# Reading an Antibody Interface, One Substitution at a Time

The target is a nucleoid-associated protein from Planctomycetaceae, and the sequence shown may be one domain of it.

Target sequence: MFGQMAGLAANLWSMRSQMGEMAAKFQRLQTDLANLRFSATSGPVQVEVNGLLHMTNCEVQPGYREVDIARCTIEATNEAMKQAQAAAAKETQSALGDLSMLQGLLGGKLPSP

Starting antibody, heavy and light variable domains, each numbered sequentially: VH: EVQLLESGPGLVKPSQTLSLTCTVSGGSVDDYLYRWSWIRQHPGKGLEWIGYIDYNGVPNYNPSLKSRVAMSVDTSKNQFSLTLSSVTAADTAVYYCARIPQRLQAMDIWGQGTLVTVSS VL: DIQMTQSPSSLSASVGDRVTIACRASQSIDSDLNWYQQKPGKAPKLLIYAASSLQSGVPSRFSGSGSGTDFTLTISSVRPEDFATYFCQQHEGFTRTFGQGTKVDIK

Backbone model:
């Protein structure tokens, strides 16, 4: 009887520790994605985005019509975002690989708040 | 272990094009986690950034050199390259290649440097 | 274009001294500032990134501080191997700019 209760308590302690490690890994993933930079150019427009899909820079060369600048901005932004989305997916996949053992322990056993 | 090594001619005549290659070992030039940079240092002077190139071949150059510089990536040889056109004696310098981890935005690994002399 | 100005251009220090090197940007660069050490005949070595983050393998006597336009590299107690030239470098936007360097010599 005490052995079964001690085993359950050790399992719950291990799950709590692994949930803390998972939260830290997700926080690090967010920080890593925020630091990545992806850029693209269309005509006079150069755009940079980060791995969280936030624009971090945009430069426009003079001498183009406004409608051409608008089109080039869309094109450069969409291309930079495509690169960022691909990288974010790969970084997330790598982070989930690190957490695969935790998912096996946590699947269906996590208490609801 | 990642290592970078510059190669190219040590002597270039005025008005010609300087061409340098950086060979990367222990890593990959088409890795989106990294940018690749060239830097030079004139004799007895400080460091001058030339440019960087992303894994997908998108470059950014020092505005003072932009009209004469080109960079490229060769994934099949795992190299990135620099050309500087219309050289003069003012282009005599030690040329370094360097790696930029995106997480740092800093040049964490440098090549040993190669001296390029522009002289008749 | 962002100009980076280091001060002083050179200094002399004795072993054990506290050394402080300043770097000023011509406009705000937030914390987008790196520090490098270069010894004669060698490639530069990264010391500090993101203004204050210590690169792996760099001794804890090195520290960086500042944000915006004013940055400082500090060596808390100079050792013989620290006599070198130090460069700051900004990475705001699409360009990179080095400061002119600060040479630290033995007194």
């Amino acid at each position: 009887m005490f052995g079964q209760m001690a085993g359950l308590a050790a399992n719950l302690w291990s799950m709590r520790s692994q949930m803390g490690e998972m939260a830290a890994k997700f926080q690090r993933l967010q920080t890593d994605l925020a630091n990545l930079r992806f850029s693209a150019t269309s005509g006079p427009v150069q755009v940079e985005v980060n791995g969280l899909l936030h624009m971090t820079n945009c430069e426009v060369q003079p001498g183009y019509r406004e409608v051409d600048i608008a089109r080039c901005t869309i094109e450069a932004t969409n291309e930079a975002m495509k690169q960022a989305q691909a990288a974010a997916a790969k970084e997330t996949q790598s982070a989930l690989g690190d957490l695969s053992m935790l998912q096996g322990l946590l699947g269906g056993k996590l208490p609801s708040p | 272990e990642v290592q970078l090594l510059e190669s190219g001619p040590g002597l270039v005549k005025p008005s010609q094009t300087l061409s340098l290659t950086c060979t990367v070992s222990g890593g990959s030039v088409d890795d989106y986690l990294y940018r690749w940079s060239w830097i030079r240092q004139h004799p007895g002077k400080g460091l001058e950034w030339i440019g960087y190139i992303d894994y997908n071949g998108v470059p950014n150059y020092n505005p003072s050199l932009k009209s004469r510089v080109a960079m490229s990536v060769d994934t099949s040889k795992n190299q990135f390259s620099l050309t500087l056109s219309s050289v003069t004696a003012a282009d005599t310098a030690v040329y370094y290649c360097a790696r930029i981890p995106q997480r740092l935005q800093a040049m964490d690994i440098w090549g040993q440097g190669t001296l390029v002399t522009v002289s008749s | 274009d962002i100009q980076m100005t280091q001060s002083p251009s050179s200094l002399s220090a004795s072993v054990g001294d506290r050394v402080t090197i300043a770097c000023r940007a011509s406009q705000s660069i937030d914390s987008d500032l790196n520090w490098y050490q270069q010894k004669p005949g060698k490639a530069p070595k990264l010391l500090i990134y993101a203004a204050s983050s210590l690169q792996s393998g760099v001794p804890s006597r090195f520290s960086g501080s500042g944000s915006g336009t004013d940055f400082t590299l500090t060596i808390s107690s100079v050792r013989p191997e620290d006599f070198a030239t130090y460069f700051c470098q900004q990475h705001e936007g699409f360009t990179r700019t080095f400061g002119q360097g600060t040479k630290v010599d033995i007194k």

Both the structures and the binding outcomes discussed here were computed from models of the two proteins together; none was measured.

## 1. Heavy chain, Q to R at position 102

The first variant changed Q to R at position 102, in the third heavy-chain loop, CDR-H3. The original Q102 packed against L36 and R37 of the target and hydrogen-bonded to the backbone of R37. Would a longer, charged side chain do as well there?

Predicted binding was weaker, so the starting design remained the running best. The model gave R102 no reliable placement. A likely reason is charge: the new arginine would have sat close to the target's own R37, and like charges repel.

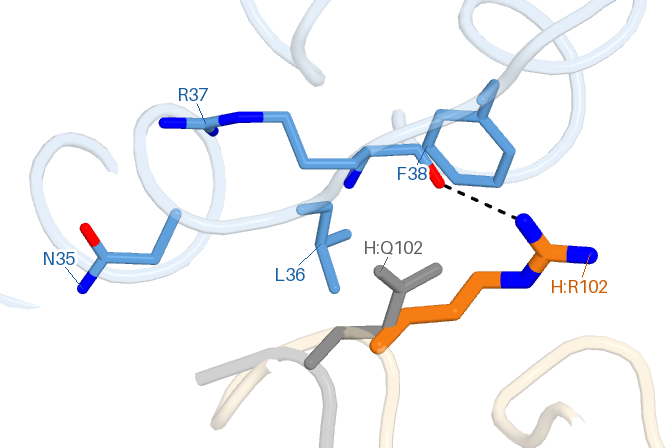
Close-up of Q to R at heavy position 102, with the old side chain in gray, the new one in orange and target residues N35, L36, R37 and F38 in blue. Each close-up shows one of several predicted models, with close polar atoms joined by dashes; some don't hold up in repeat predictions, and the text doesn't count them.

## 2. Heavy chain, D to K at position 54 and N to H at position 60

This variant carried two substitutions in CDR-H2: D to K at position 54 and N to H at position 60. In the running best, D54 hydrogen-bonded to the target's S39, and N60 to its Q46. Both partners are polar residues on target strands.

The pair was predicted to be severely damaging, and the running best stood. Neither new side chain was placed with confidence. Reversing the charge at 54 and putting a bulkier ring at 60 may each have disturbed these polar contacts, but the pair was tested only together, so the blame can't be divided.

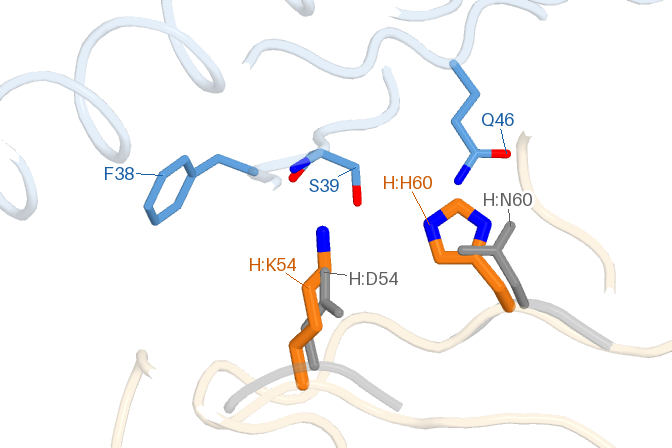
Close-up of D to K at heavy position 54 and N to H at heavy position 60, laid onto the earlier design's pose, with target residues F38, S39 and Q46.

## 3. Light chain, F to W at position 94

Next came the light chain's CDR-L3, where F94 became W. The phenylalanine had packed on the target's Q46, E48, N57 and E59, a largely polar surface for an aromatic ring.

The substitution was predicted to be tolerated, with no clear change either way, and it was not carried forward. W94 kept the old packing, added V47 and C58, and hydrogen-bonded to E48. These extra contacts brought no predicted gain, perhaps because a large aromatic ring is still a poor match for such polar surroundings.

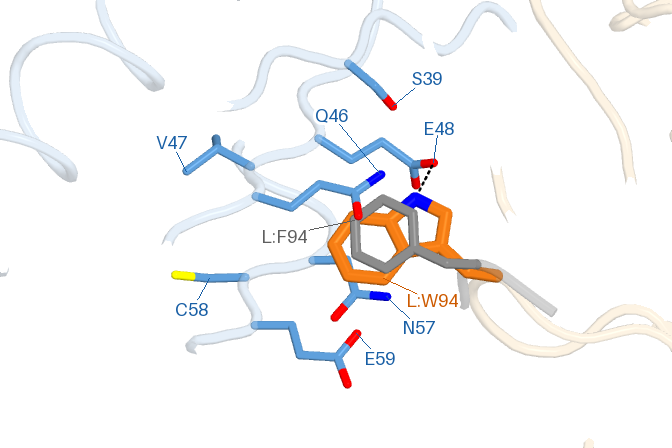
Close-up of F to W at light position 94, with target residues including Q46, V47, E48, N57 and E59.

## 4. Heavy chain, P to R at position 59 and N to G at position 60

Back in CDR-H2, this variant combined P to R at position 59 with N to G at position 60. P59 had made only slight contact with the target's Q46, while N60 hydrogen-bonded to that same residue.

Predicted binding was weaker, and the running best did not change. The backbone at R59 now hydrogen-bonded to Q46, but G60, with no side chain to offer, had no lasting contact. Elsewhere, heavy R35 gained a hydrogen bond to S39 and V58 packed on S39, while Y32 lost its packing on E91. Losing the N60 side chain may have contributed, though the two substitutions can't be separated.

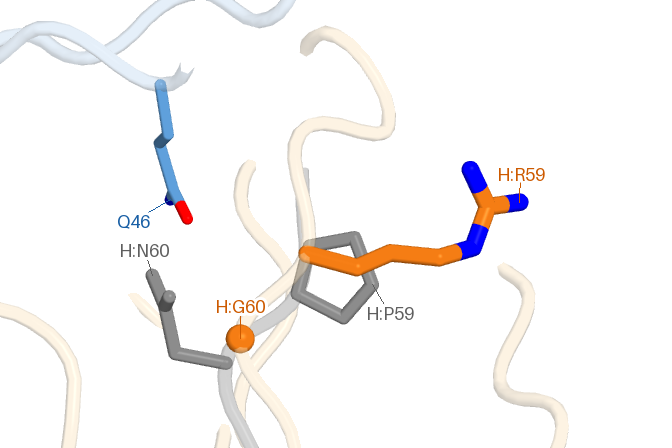
Close-up of P to R at heavy position 59 and N to G at heavy position 60, with target residue Q46.

## 5. Light chain, D to S at position 32 and F to Q at position 94

Both substitutions here were in the light chain: D to S at position 32, in CDR-L1, and F to Q at position 94. D32 had no lasting contact with the target. F94 was the ring already described, packed on Q46, E48, N57 and E59.

Predicted binding was stronger, and this variant became the running best. S32 still touched nothing steadily. Q94 packed on N57 and hydrogen-bonded to E48, which suggests that a polar side chain suits this polar patch. In the heavy chain, Y55 gained a hydrogen bond to Q83, and V58 now packed on S39 and Q46. Because the two substitutions came together, Q94 can't be given all the credit.

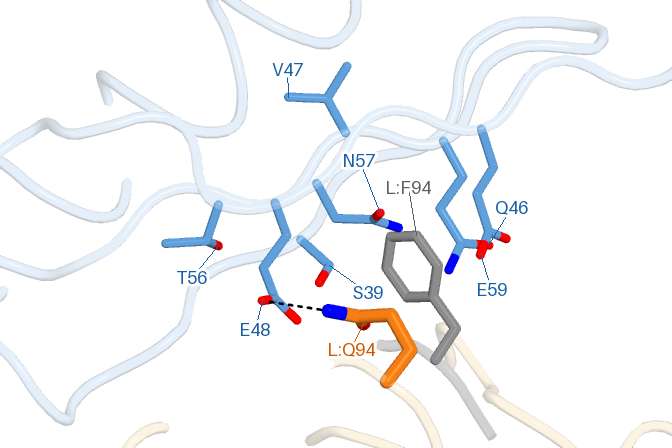
Close-up of F to Q at light position 94, with target residues including Q46, E48, N57 and E59.

## 6. Heavy chain, Y to H at position 32

Attention moved to CDR-H1, where Y32 became H. In the running best, Y32 packed on F38, A87, K90 and E91 of the target and hydrogen-bonded to E91, so it met both greasy and charged neighbors.

The change was predicted to be damaging, and Y32 stayed. H32 kept the hydrogen bond to E91 and the packing on F38 and A87, but no longer packed on K90 or E91. Heavy Y55 also lost its hydrogen bond to Q83. The smaller ring probably covered less of the target's helix.

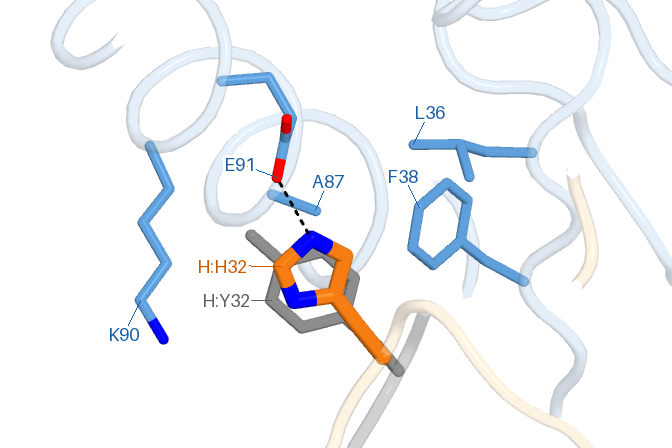
Close-up of Y to H at heavy position 32, with target residues L36, F38, A87, K90 and E91.

## 7. Heavy chain, Y to L at position 32

The same position was then given an aliphatic side chain, Y to L, which put the same packing and the same hydrogen bond to E91 at stake.

Again predicted binding was weaker, and the running best held. L32 packed on F38, Q83, A86 and A87, and nearby L33 and R35 picked up contacts with A87 and the backbone of R37. But the hydrogen bond to E91 was gone, as were those from heavy Y55 and N56 to Q83. Leucine can fill greasy space, but it has no polar group to satisfy E91.

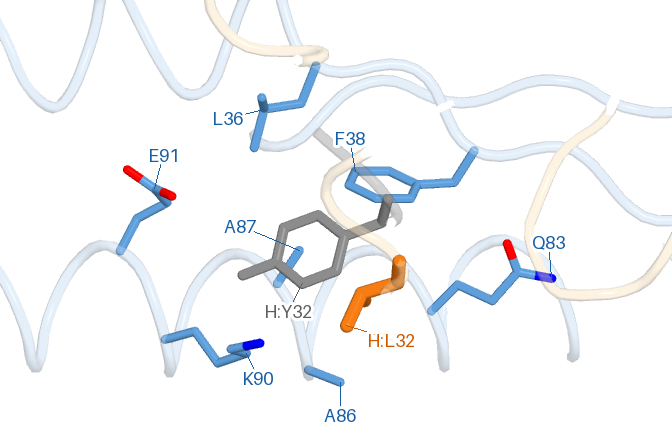
Close-up of Y to L at heavy position 32, with target residues including F38, Q83, A86, A87 and E91.

## 8. Heavy chain, Y to W at position 32

What about a larger aromatic? This variant replaced Y32 with W, again testing the contacts with F38, A87, K90 and E91.

This substitution was predicted to be highly damaging, and it was set aside. The model could not place W32 with confidence, so there are no contacts to compare. Its greater bulk may simply not have fit.

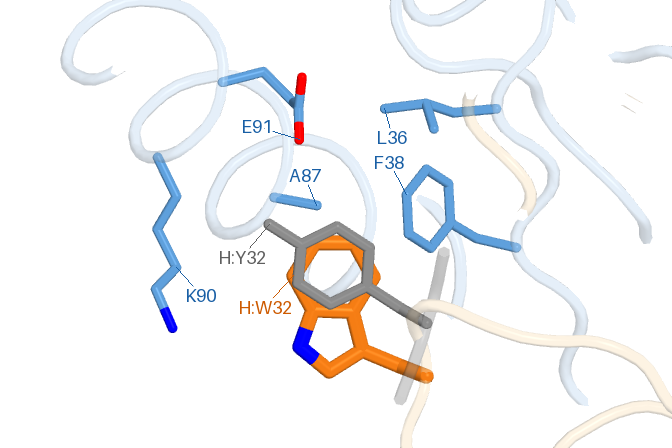
Close-up of Y to W at heavy position 32, with target residues L36, F38, A87, K90 and E91.

## 9. Heavy chain, V to I at position 58

In CDR-H2, V58 became I, a gain of one carbon. The valine had packed on the target's S39 and Q46, both on strands.

The substitution was predicted to be advantageous, and I58 entered the running best. It kept both contacts and also reached T41. The slightly larger aliphatic side chain probably covered the strand surface better.

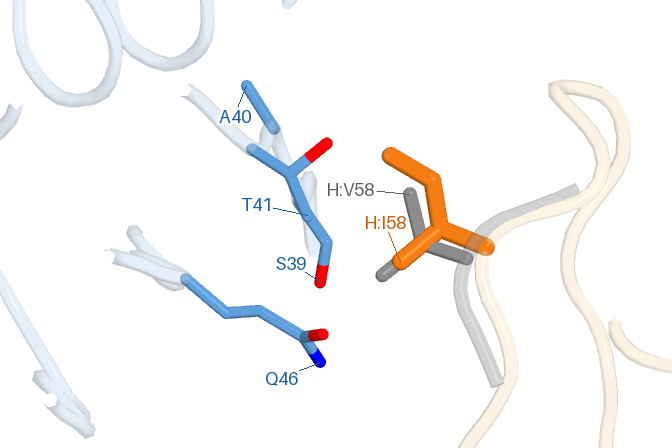
Close-up of V to I at heavy position 58, with target residues S39, A40, T41 and Q46.

## 10. Heavy chain, R to K at position 103

This variant exchanged one positive side chain for another: R to K at position 103 in CDR-H3. R103 had packed on the target's D32, while its backbone hydrogen-bonded to N35.

Predicted binding was stronger, and K103 was carried forward. The packing and the backbone hydrogen bond remained, and the lysine now formed salt bridges with D32 and E91. Opposite charges offer a natural explanation, although arginine carried the same charge; what differed was that only lysine was modeled making those bridges.

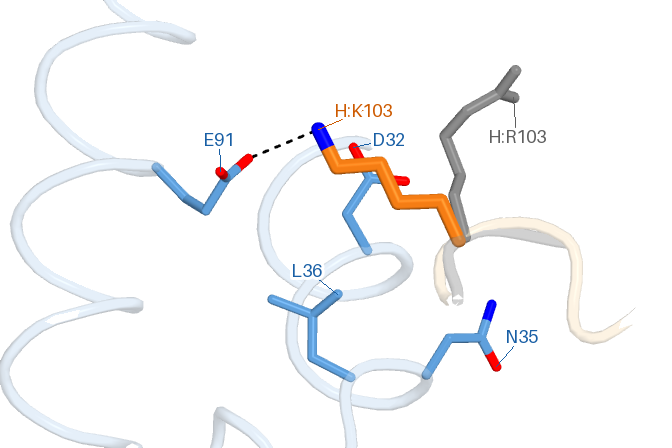
Close-up of R to K at heavy position 103, with target residues D32, N35, L36 and E91.

## 11. Heavy chain, P to T at position 59

P59 returned, this time changed to T. In the running best, its backbone hydrogen-bonded to the target's Q46.

Predicted binding was weaker, so P59 was retained. Yet T59 kept the same backbone hydrogen bond, and the contacts do not explain the loss.

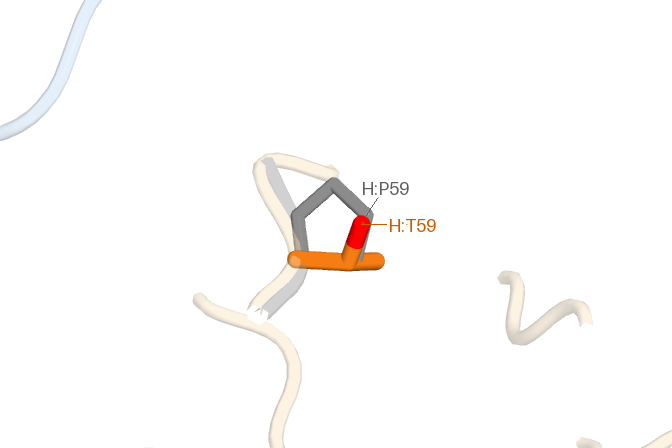
Close-up of P to T at heavy position 59, with no target residue close enough to be drawn.

## 12. Heavy chain, Y to F at position 32

Y to F at position 32 was the most delicate test of this tyrosine, since it removed only the hydroxyl group. Y32 still packed on F38, A87, K90 and E91 and hydrogen-bonded to E91.

The loss was predicted to be damaging, and the running best kept its tyrosine. F32 preserved all of the packing but not the hydrogen bond. That points to the hydroxyl as a real part of what Y32 contributed.

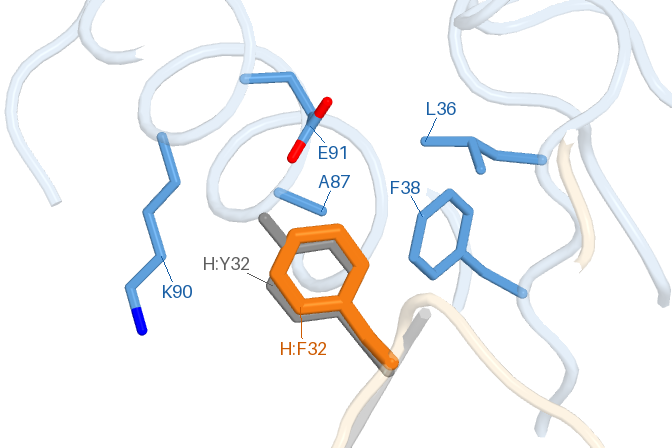
Close-up of Y to F at heavy position 32, with target residues L36, F38, A87, K90 and E91.

## 13. Heavy chain, Y to F at position 34

The same exchange, Y to F, was made at position 34, also in CDR-H1. Here the tyrosine had no lasting contact with the target.

It was predicted to be tolerated, with essentially no change, and the running best stayed as it was. F34 made no steady contact either, so this hydroxyl had no visible role at the interface.

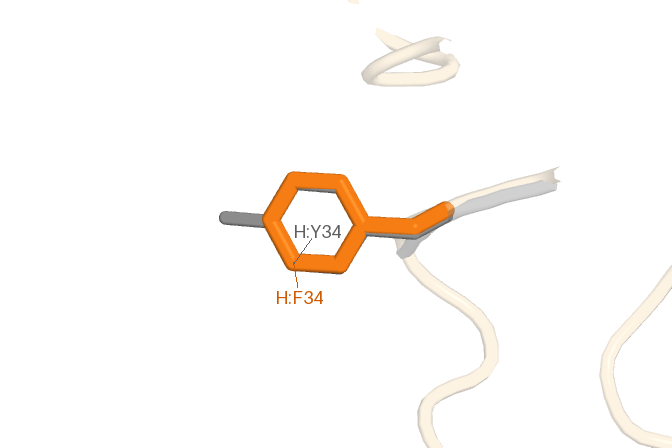
Close-up of Y to F at heavy position 34, with no target residue close enough to be drawn.

## 14. Heavy chain, N to K at position 60; light chain, E to G at position 92

This variant paired N to K at heavy position 60 with E to G at light position 92. By now N60 only grazed the target's Q46, and the light chain's E92 had no steady contact.

Predicted binding was about the same, and neither substitution was kept. K60 formed a salt bridge with the target's E59, while G92 touched nothing steadily. Light Q94 exchanged its hydrogen bond to E48 for one to N57. The new salt bridge may have been offset by other changes, but the pair does not show which.

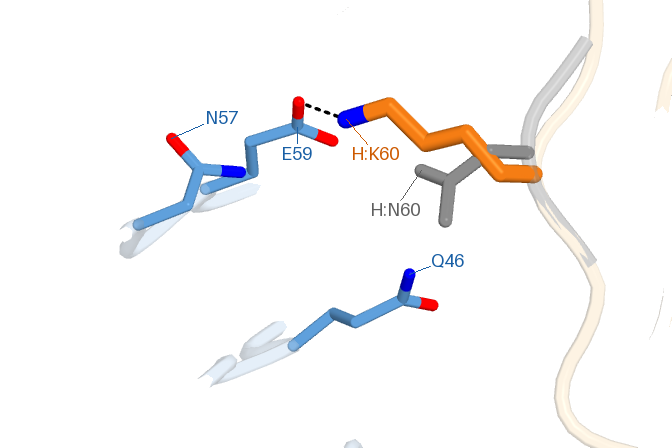
Close-up of N to K at heavy position 60, with target residues Q46, N57 and E59.

## 15. Heavy chain, K to R at position 103 and A to G at position 106

Two CDR-H3 substitutions came together: K to R at position 103 and A to G at position 106. K103 had packed on D32, bridged to D32 and E91, and hydrogen-bonded through its backbone to N35. A106 had no lasting target contact.

Predicted binding was weaker, and the running best stood. R103 kept only its packing on D32, G106 touched nothing steadily, and heavy P59 lost its backbone hydrogen bond to Q46. The missing salt bridges fit the earlier preference for lysine over arginine, though G106 may have added to the loss.

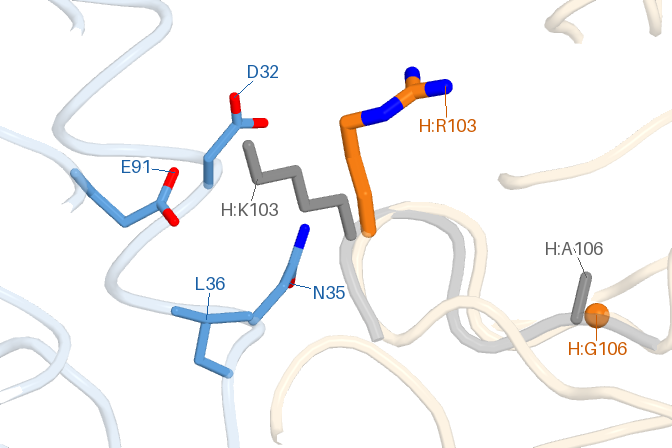
Close-up of K to R at heavy position 103 and A to G at heavy position 106, with target residues D32, N35, L36 and E91.

## 16. Heavy chain, L to I at position 104

The last variant changed L to I at position 104, beside K103. L104 had no steady contact with the target.

The swap was predicted to be neutral, and L104 was kept. I104 also made no steady contact, in keeping with a change between two similar greasy side chains away from the interface.

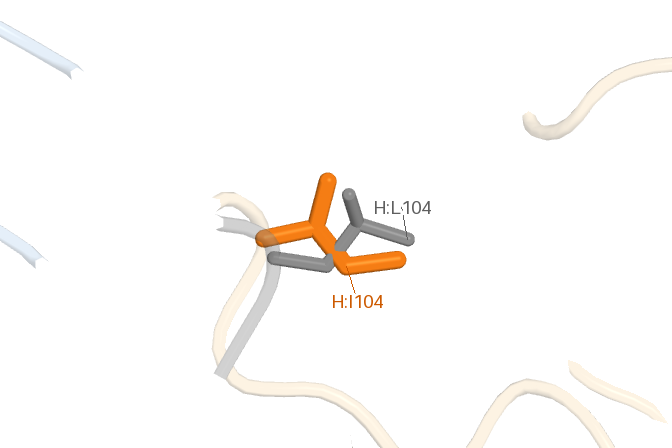
Close-up of L to I at heavy position 104, with no target residue close enough to be drawn.

## The design that remained

The overall best was therefore the variant that took on K103, which also carried S32 and Q94 in the light chain and I58 in the heavy chain. Its predicted binding was far stronger than that of the starting design.

Final design, heavy and light variable domains: VH: EVQLLESGPGLVKPSQTLSLTCTVSGGSVDDYLYRWSWIRQHPGKGLEWIGYIDYNGIPNYNPSLKSRVAMSVDTSKNQFSLTLSSVTAADTAVYYCARIPQKLQAMDIWGQGTLVTVSS VL: DIQMTQSPSSLSASVGDRVTIACRASQSIDSSLNWYQQKPGKAPKLLIYAASSLQSGVPSRFSGSGSGTDFTLTISSVRPEDFATYFCQQHEGQTRTFGQGTKVDIK

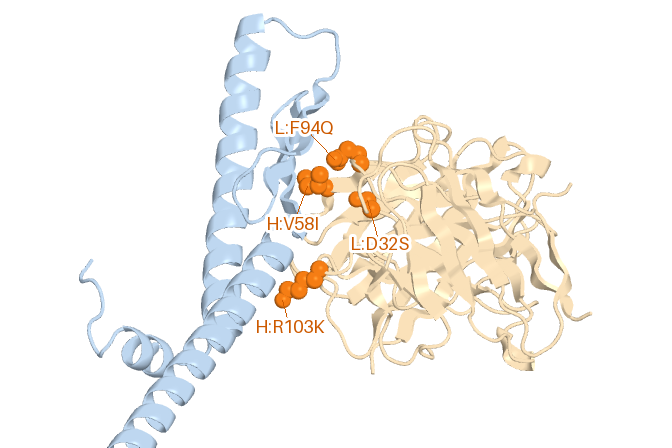
The whole final complex, with the target in pale blue, the binder in pale orange and the side chains that differ from the start as orange spheres.

## What this target wants from a binder

The predictions favor a tyrosine at heavy 32, where the target offers F38 and A87 beside K90 and E91. It needs both an aromatic ring and a hydroxyl: F, H, L and W all fared worse.

Near the target's acidic D32 and E91, they favor lysine at heavy 103; arginine has the right charge but was modeled without the salt bridges. At heavy 102, beside R37, neutral Q was preferred to positively charged R.

Along the strand residues S39, T41 and Q46, a medium-sized aliphatic side chain worked well at heavy 58, with I favored over V. Proline is the safer choice at heavy 59, for reasons the contacts do not reveal. Heavy 54 and 60 are less certain, because their substitutions were always paired with others; caution is advised in removing D54, whose replacement by K was part of a badly weakened pair.

At light 94, facing E48 and N57, the predictions lean toward polar Q over a large aromatic, with the reservation that Q arrived together with S32.

Heavy R35, Y55, N56 and Q105 also touch the target in the final model, through E48, S39, Q83 and N35, but they were never varied, so their importance is untested. What to avoid is clearer: excess bulk at heavy 32, positive charge beside R37, and giving up a polar group that already has a partner.